The target is a nucleoid-associated protein.

Target sequence: MTVQDYLLKFRKINSLESLEKLFDHLNYTLSDNQDIINMYRAADHRRAELVSGGRLFNVGEVPKSVWRYVV

Starting antibody Fv, with the heavy chain (HC) and light chain (LC) each numbered sequentially: VH: EVQLVQSGAEVKKPGESLKISCKGSGYDFSSSFIGWVRQMPGKGLEWMGMIYVAEGATRYSPSFQGQVTISADKSITTAYLQWSSLKASDTAMYYCARIYDEGGDPIYDPWGQGTLVTVSS VL: DIVMTQTPLSSPVTLGQPASISCRSSQSLLHSDGNTYLSWLQQRPGQPPRLLIYKVSNRFSGVPDRFSGSGAGTDFTLKISRVEAEDVGVYYCMQDNIFPLTFGGGTKVEIK

This is the structural model for those sequences.
Amino acid sequence: MTVQDYLLKFRKINSLESLEKLFDHLNYTLSDNQDIINMYRAADHRRAELVSGGRLFNVGEVPKSVWRYVV
Amino acid sequence: EVQLVQSGAEVKKPGESLKISCKGSGYDFSSSFIGWVRQMPGKGLEWMGMIYVAEGATRYSPSFQGQVTISADKSITTAYLQWSSLKASDTAMYYCARIYDEGGDPIYDPWGQGTLVTVSS
Amino acid sequence: DIVMTQTPLSSPVTLGQPASISCRSSQSLLHSDGNTYLSWLQQRPGQPPRLLIYKVSNRFSGVPDRFSGSGAGTDFTLKISRVEAEDVGVYYCMQDNIFPLTFGGGTKVEIK
């Protein structure tokens, strides 16, 4: 699955708490190396969206200023 | 120029702790992974695990889970490999490698120069 | 874990002659996205590994065109069309299809 595919899965989630639960589950269960890498990137992107009040960004287009709010 | 610079060689005794470092420069550290590779004397390469540097999320190879700790400090663009109690069998060269995405392809470049760890009684 | 088996263990070659290195995986490296995640690394004496080839046949930036990769499924080959003195070292295949990443045992290329 691509970064975009995982991002669409994470966009069904609207809280950081629920996002981290799904991330932890996928991190435990995934064995496909491309899926792991892409899932990590998508989860981080979704964290940025959630700390921006749920604002959606295209992959690779999260403003640098937003990243300082991702804990 | 993209570089990974590792900390210097270490000579230790069994039971001692150790933390070695891998400092990245010349690229956006927050969008990449650092992987760690062991090469025992006269042997091949073994994948130990990786860290997504921006978030500190880690994945370990099963044989290294619970044996080492991989960590990072993104404020100084540095990843770490750490042992709480070294064994003689930890004697090896340790490499870090950057993993980044190029057009959807993970690229394993560059590699650090290596850190020789010698553990002997 | 995917087992990677390289042959030969040592490949002594005369300067200017070809070298061929085989790598076999314990299961197919064909990914569901249609790509095959097989790379080749070079380790010169006293140096870290260096990426040569990724996704079977793509030469990494700065790698001479005398290096070529081929194969599919479980069987892969690295070829050096004309071995030069700087090609001495150990060559590893690496799969990054299924975690953990695994390497072949290495093939030492040396000048005879």

All structures and binding outcomes here were predicted by a model, and none was measured in an experiment.

The first trial made the changes HC Y52→F and HC R59→F in the starting design, which served as the current lead. The variant was a poorer predicted binder. HC Y52 had rested against target Y40 and D44, while HC R59 had hydrogen-bonded to the backbone of target N27 and L30. Phenylalanine preserves the ring at 52 but cannot replace the arginine's hydrogen bonds. That loss may have mattered, though the model gave no reliable placement of the variant in which to check it.

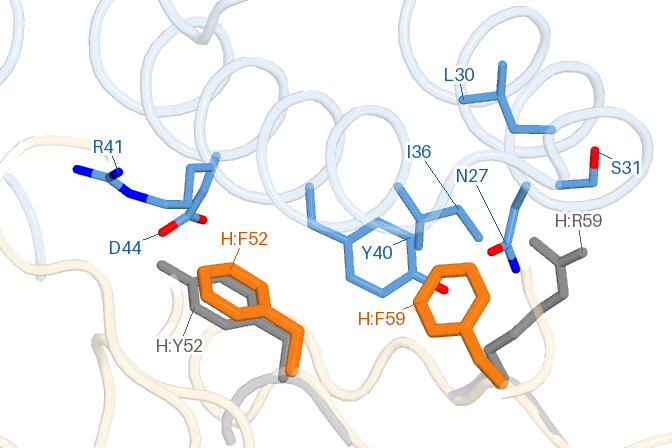
HC R59→F and Y52→F overlaid on the earlier pose near target N27, L30, Y40 and D44, with old side chains gray, new ones orange and target residues blue. Dashes in these pictures mark polar contacts in a single prediction; the description keeps to bonds found in a majority of the models.

The second trial paired LC D96→T with LC L101→A, and the model judged it less likely to bind. LC D96 had formed backbone hydrogen bonds with target N33 and Q34, whereas LC L101 had only grazed N33. Threonine branches close to the backbone and alanine removes bulk, so either could have altered this loop, CDR-L3. The predicted complex was too uncertain to tell.

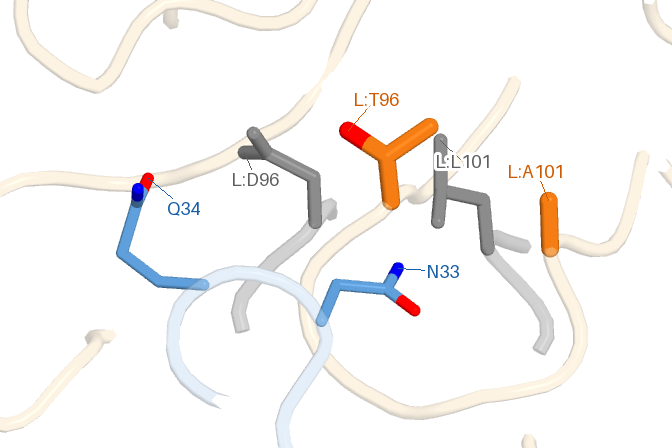
LC D96→T and L101→A beside target N33 and Q34.

Next came HC Y108→S with LC Y37→M, which gave a poorer predicted binder. In the current lead, HC Y108 hydrogen-bonded to target N33 and LC Y37 lay against target Q34. Serine has far less reach than tyrosine, and methionine lacks its flat face. The pair may have left these neighboring target residues less well supported, but no dependable structure emerged.

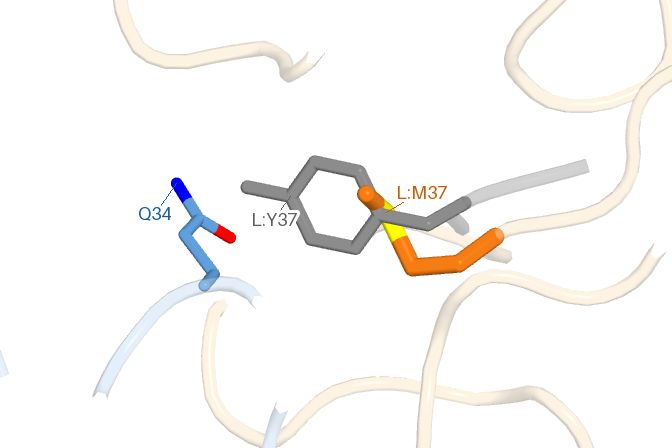
LC Y37→M beside target Q34.

With HC R59→S, D101→E and G104→Y, the fourth trial was less likely to bind, by the model. Serine was probably too short to reach the target backbone at N27 and L30. Glutamate kept the charge of HC D101 but lengthened a side chain already in a salt bridge with target R41. Tyrosine added bulk where glycine had made no consistent contact. The model could not settle on a binding arrangement, and the three effects could not be separated.

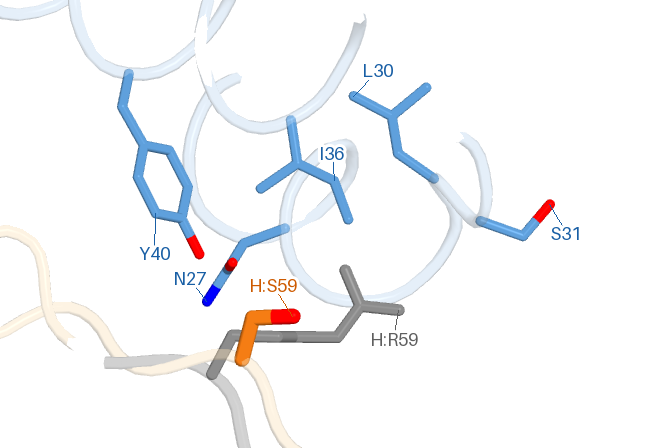
HC R59→S near target N27, L30 and I36.

The fifth trial combined HC Y52→N, HC A57→V and LC I98→T. Predicted binding was poorer. HC Y52 and A57 had both touched target Y40, with the alanine also meeting target F23, while LC I98 had only brushed target S31 to N33. Removing a ring and enlarging the alanine could have spoiled the fit around Y40, although the new contacts could not be read with confidence.

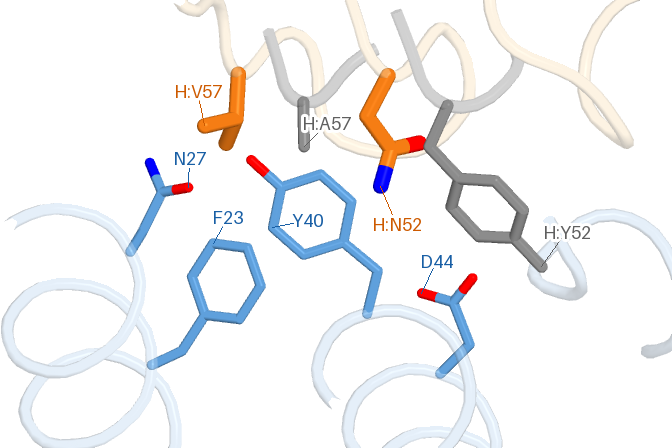
HC Y52→N and A57→V with target F23, N27, Y40 and D44.

Two glycines entered in the sixth trial, HC E55→G and LC F99→G, and the model found binding less likely. HC E55 had formed a salt bridge with target R47, though it also lay near the like charge of target D44. LC F99 had covered target I36 and shared a backbone hydrogen bond with target S31. Glycine removes side-chain contacts and makes loops more flexible, either of which might explain why the variant had no clear placement.

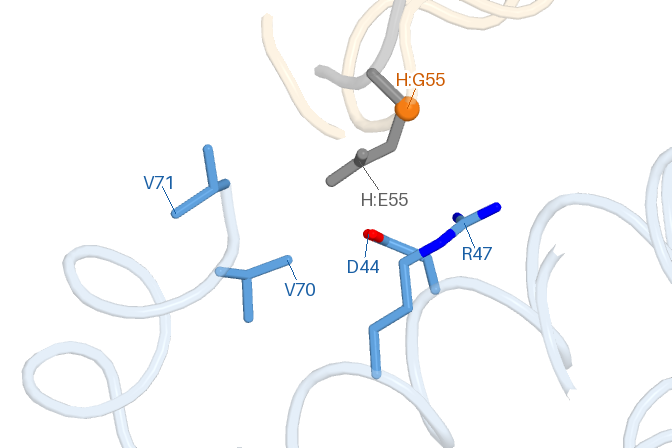
HC E55→G overlaid on the earlier pose near target D44 and R47.

The seventh trial, HC Y52→H and Y108→M with LC H31→N, produced a poorer predicted binder. It altered three contacts at once: HC Y52 against target Y40 and D44, the hydrogen bond from HC Y108 to target N33, and the bond and packing between LC H31 and target D32. Each replacement offers less ring surface, a possible cost, but the modelled complex was too unreliable to locate the problem.

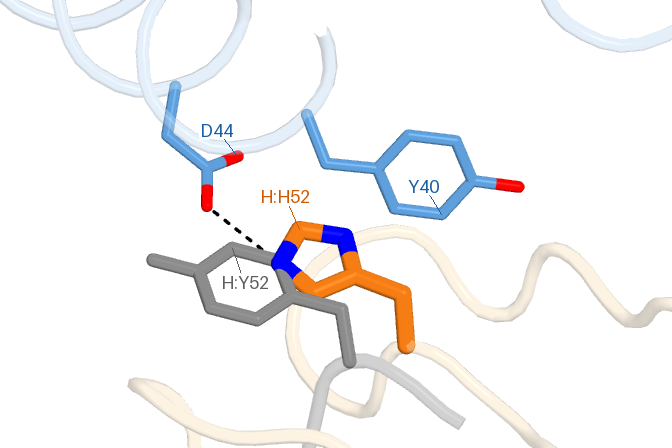
HC Y52→H beside target Y40 and D44.

HC Y52→V, HC A57→V and LC L101→D made up the eighth trial, which was less likely to bind, by the model. The valines replaced a broad ring and a small methyl group beside target Y40. Aspartate introduced a charge where leucine had lightly touched target N33, which would be costly if it were shielded from water without a partner. Both explanations remained inferences, since no trustworthy arrangement was found.

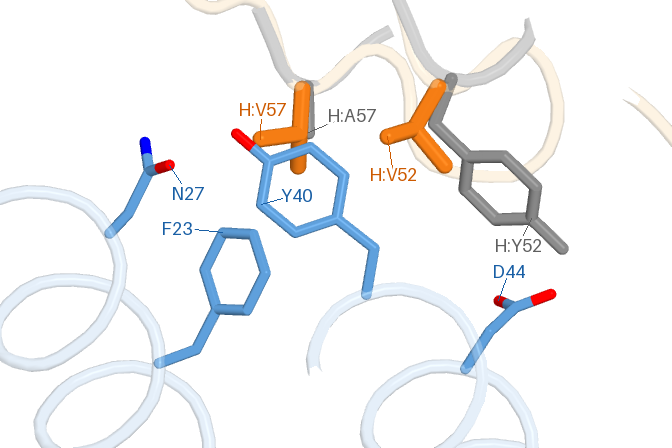
HC Y52→V and A57→V overlaid on the earlier pose near target F23, Y40 and D44.

The ninth trial brought together HC E102→Y, LC N97→L and LC F99→G. It was a poorer predicted binder, so the starting design remained the current lead. HC E102 had made no lasting target contact, while LC N97 and F99 had bonded backbone to backbone with target N33 and S31, respectively. Such bonds depend on loop shape, which the changes may have disturbed while also uncovering target I36. The variant's position on the target was unresolved.

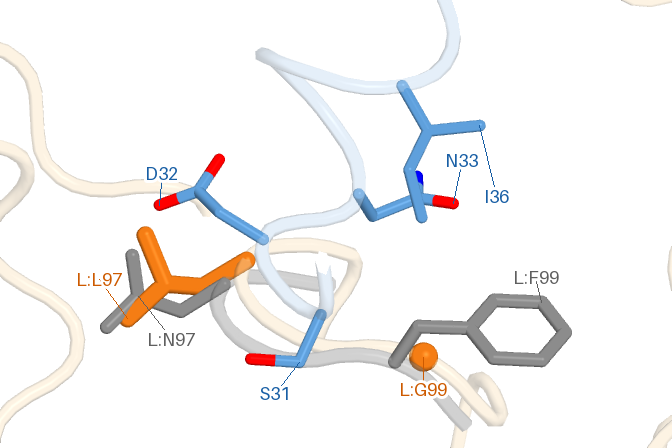
LC N97→L and F99→G with target S31, D32, N33 and I36.

In the tenth trial, LC D96→L, F99→M and L101→T left predicted binding about the same, and they were not kept. LC L96 retained the backbone bond to target N33 but not the one to Q34. LC M99 preserved the contacts with target S31 and I36 and added packing against N33, while LC T101 made no regular contact. Elsewhere, HC S31 gained a backbone bond to target R41, while HC Y108 lost its bond to N33. These and other gains and losses may have cancelled.

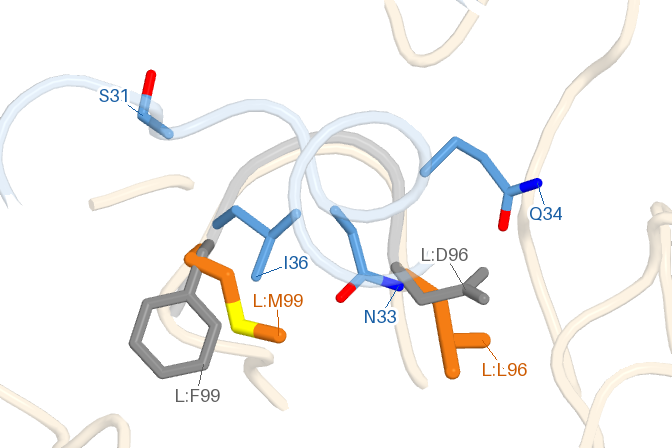
LC F99→M and D96→L with target S31, N33, Q34 and I36.

The eleventh trial used LC D96→L and F99→L. This was a far better predicted binder and became the current lead. LC L96 kept the backbone bond to target N33, and LC L99 kept the one to target S31 while fitting against both N33 and I36. HC G104 gained a backbone bond to target Q34, although HC T58 and Y108 lost their bonds to target Y40 and N33.

The contacts at LC 96 and 99 matched those of the previous trial, so they did not explain the size of the gain. The two variants differed only at LC 99 and 101, suggesting that leucine at one or both gave a better fit or a steadier loop.

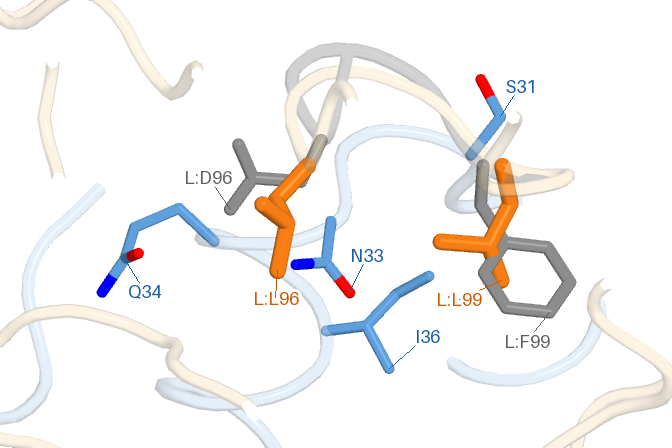
LC F99→L and D96→L with target S31, N33, Q34 and I36.

The twelfth trial added HC F33→Y, Y52→F and R59→Q, and the model rated it less likely to bind than the current lead. HC Y33 still lay against target I37 and Y40 and gained a hydrogen bond to the I37 backbone. HC F52 retained the tyrosine's packing. HC Q59 bonded to both the backbone and side chain of target N27 but no longer reached target L30. Losing arginine's reach or charge may have outweighed the new bonds, though that change was not isolated.

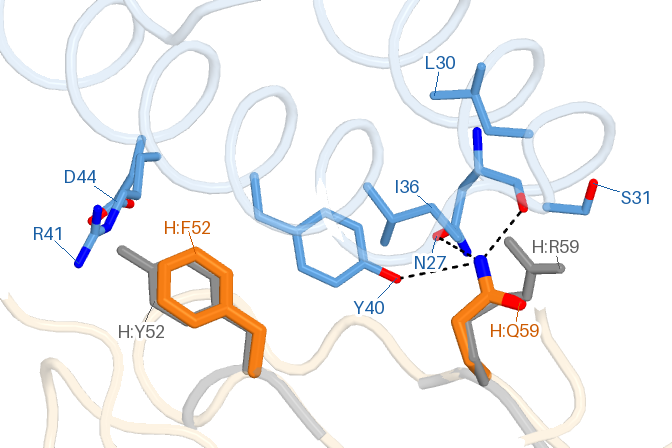
HC R59→Q and Y52→F near target N27, L30, Y40 and D44.

HC F33→V, HC R59→I and LC I98→T followed in the thirteenth trial, giving a far poorer predicted binder. Valine removed the ring that had spanned target I37 and Y40. Isoleucine's side chain could not bond to the target backbone at N27 and L30, and threonine shortened a residue that had leaned on target S31 and D32. Several supports were plausibly weakened together, and the model could not place the antibody reliably.

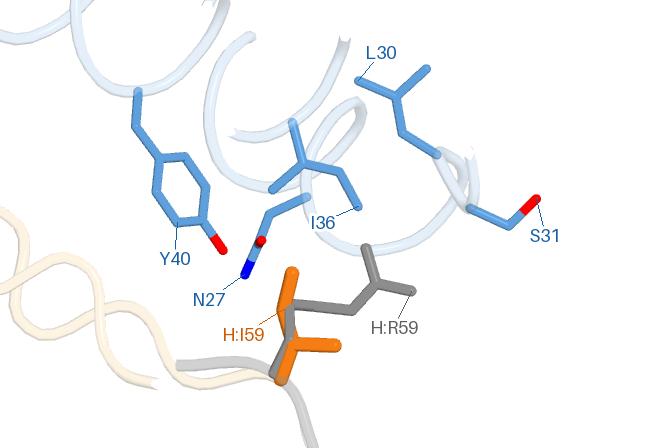
HC R59→I overlaid on the earlier pose near target N27, L30 and I36.

The fourteenth trial made a single change, HC E55→S. The variant was more likely to bind, by the model, and became the current lead. Glutamate had touched target F23 and formed a salt bridge with target R47, but it had also sat near the negative charge of target E20. Serine only skimmed target D44 and R47. Nearby, HC T58 regained its backbone bond to target Y40, and HC Y52 gained packing against target R41 as HC D101 lost it. A likely reading is that the salt bridge had not repaid the cost of placing an acid near other acids.

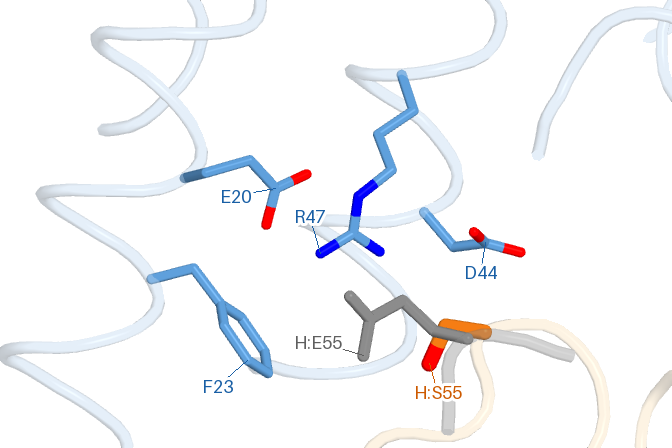
HC E55→S among target E20, F23, D44 and R47.

Pairing HC P106→L with LC H31→S in the fifteenth trial yielded a poorer predicted binder. HC P106 had rested on target Q34, whereas leucine met target I37 instead. LC S31 hardly reached target D32, losing the histidine's hydrogen bond and packing. New hydrogen bonds elsewhere, to target Q34 and R41, apparently did not compensate. Either the looser hold on D32 or the loss of proline's rigidity could have been responsible.

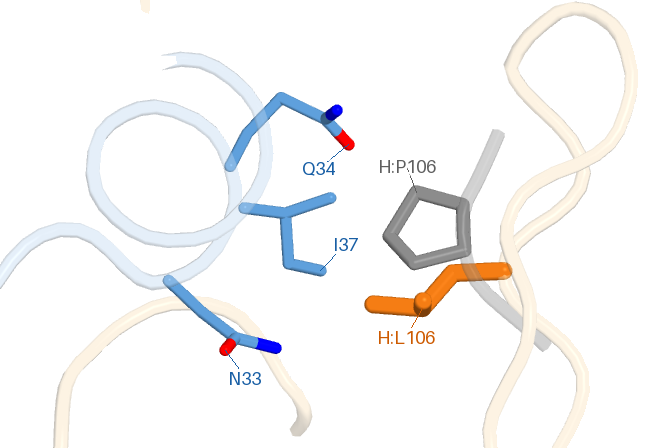
HC P106→L beside target N33, Q34 and I37.

The sixteenth trial changed only LC L99→R, and the model found it far less likely to bind. Arginine kept the backbone bond to target S31 and the packing against target N33 and I36, and it even added a hydrogen bond to N33. Elsewhere, some packing was gained, but HC R59 lost contact with I36 and LC I98 with target D32. The contacts alone did not account for so large a drop. Probably a charged group was expensive to bury beside I36, where phenylalanine, methionine and leucine had all been accommodated.

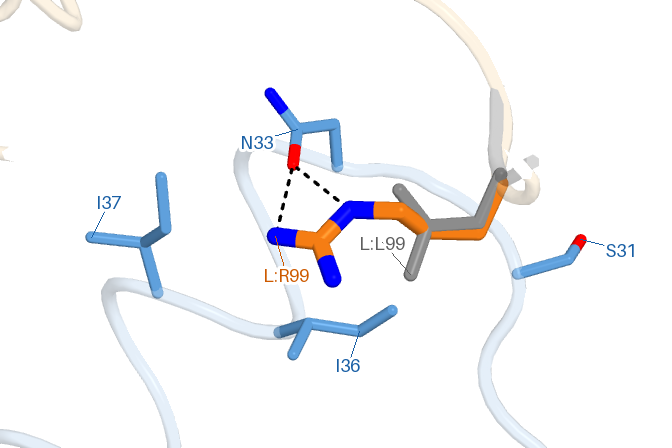
LC L99→R with target S31, N33, I36 and I37.

The seventeenth trial combined HC Y52→F, HC A54→R and LC D33→N. It gave a better predicted binder, and all three changes passed into the current lead. HC A54 had scarcely reached target D44, but arginine formed a salt bridge with it and lay against target W67. HC F52 stayed on target Y40 and D44 while losing contact with R41. LC N33 lightly touched target Q34, where aspartate had made no steady contact, and some packing by HC R59 and LC I98 was lost. The new charge pair offered the most visible explanation, but the gain could be credited only to the three changes together.

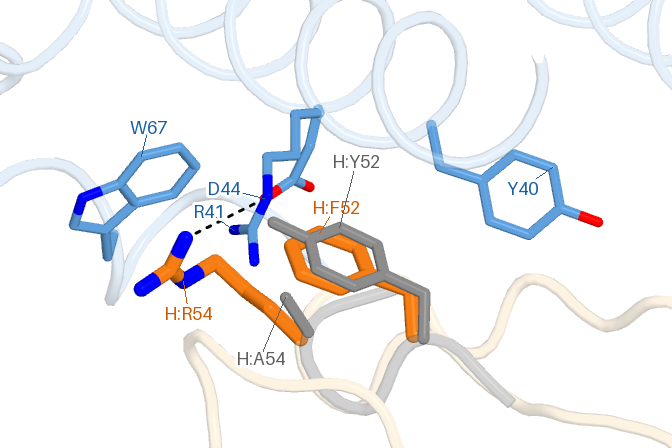
HC Y52→F and A54→R with target Y40, R41, D44 and W67.

In the eighteenth trial, HC S55→A was about as likely to bind, by the model, and the current lead kept its serine. Serine had made only glancing contact with target D44 and R47, and alanine just brushed R47. The hydroxyl therefore seemed to contribute little, which supported the idea that the earlier gain at this position came from removing glutamate.

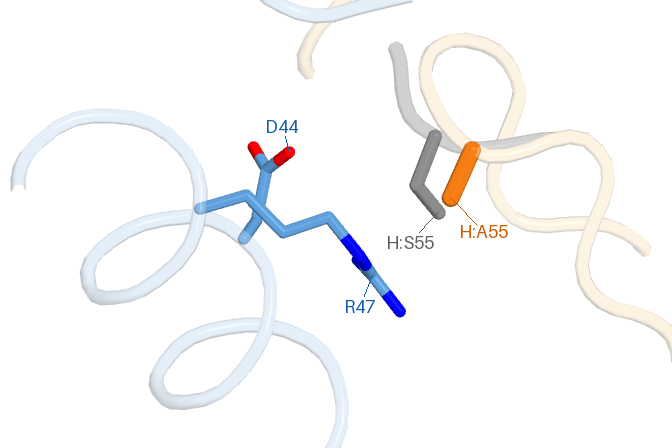
HC S55→A near target D44 and R47.

The best design overall came from the seventeenth trial. It carried HC Y52→F, A54→R and E55→S, together with LC D33→N, D96→L and F99→L. It was a far better predicted binder than the start, and its interface was modelled with confidence.

Final sequence: VH: EVQLVQSGAEVKKPGESLKISCKGSGYDFSSSFIGWVRQMPGKGLEWMGMIFVRSGATRYSPSFQGQVTISADKSITTAYLQWSSLKASDTAMYYCARIYDEGGDPIYDPWGQGTLVTVSS VL: DIVMTQTPLSSPVTLGQPASISCRSSQSLLHSNGNTYLSWLQQRPGQPPRLLIYKVSNRFSGVPDRFSGSGAGTDFTLKISRVEAEDVGVYYCMQLNILPLTFGGGTKVEIK

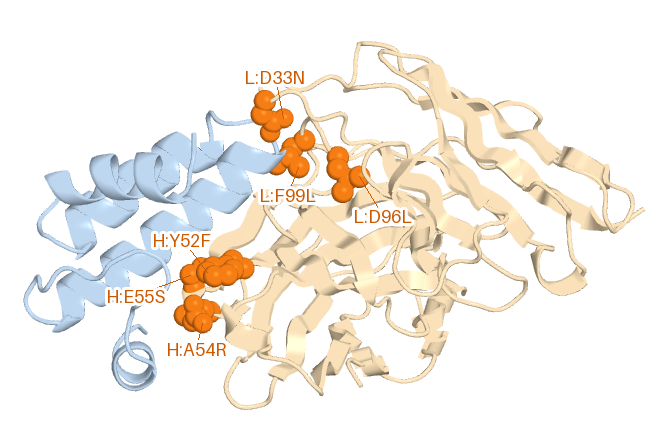
The whole final complex, with the target pale blue, the binder pale orange and side chains that differ from the start shown as orange spheres.

Against this target, the predictions favored a CDR-L3 that held target S31 and N33 through backbone hydrogen bonds from LC 96, 97 and 99. Leucines at LC 96, 99 and 101 were the best combination tried. LC 99 called for a nonpolar side chain against target I36, and arginine there was strongly disfavored despite its extra hydrogen bond. Alongside, LC H31 bonded to target D32, while LC Y37 and HC P106 supported target Q34. Variants replacing those three residues fared worse, though always with more than one change present.

Around target Y40, the predictions favored aromatic rings at HC 33 and 52, a small alanine at HC 57, and an arginine at HC 59 long enough to reach the target backbone at N27 and L30. These preferences also rested on combined changes. Near target D44, the best design placed an arginine at HC 54, reaching D44 and W67, next to a small uncharged residue at HC 55, where serine and alanine served about equally.

By the model, the clearest things to avoid were glutamate at HC 55 and arginine at LC 99, since each was compared through a single change. With less certainty, the predictions also argued against glycine at LC 99, replacing HC R59, and removing the rings that covered target Y40.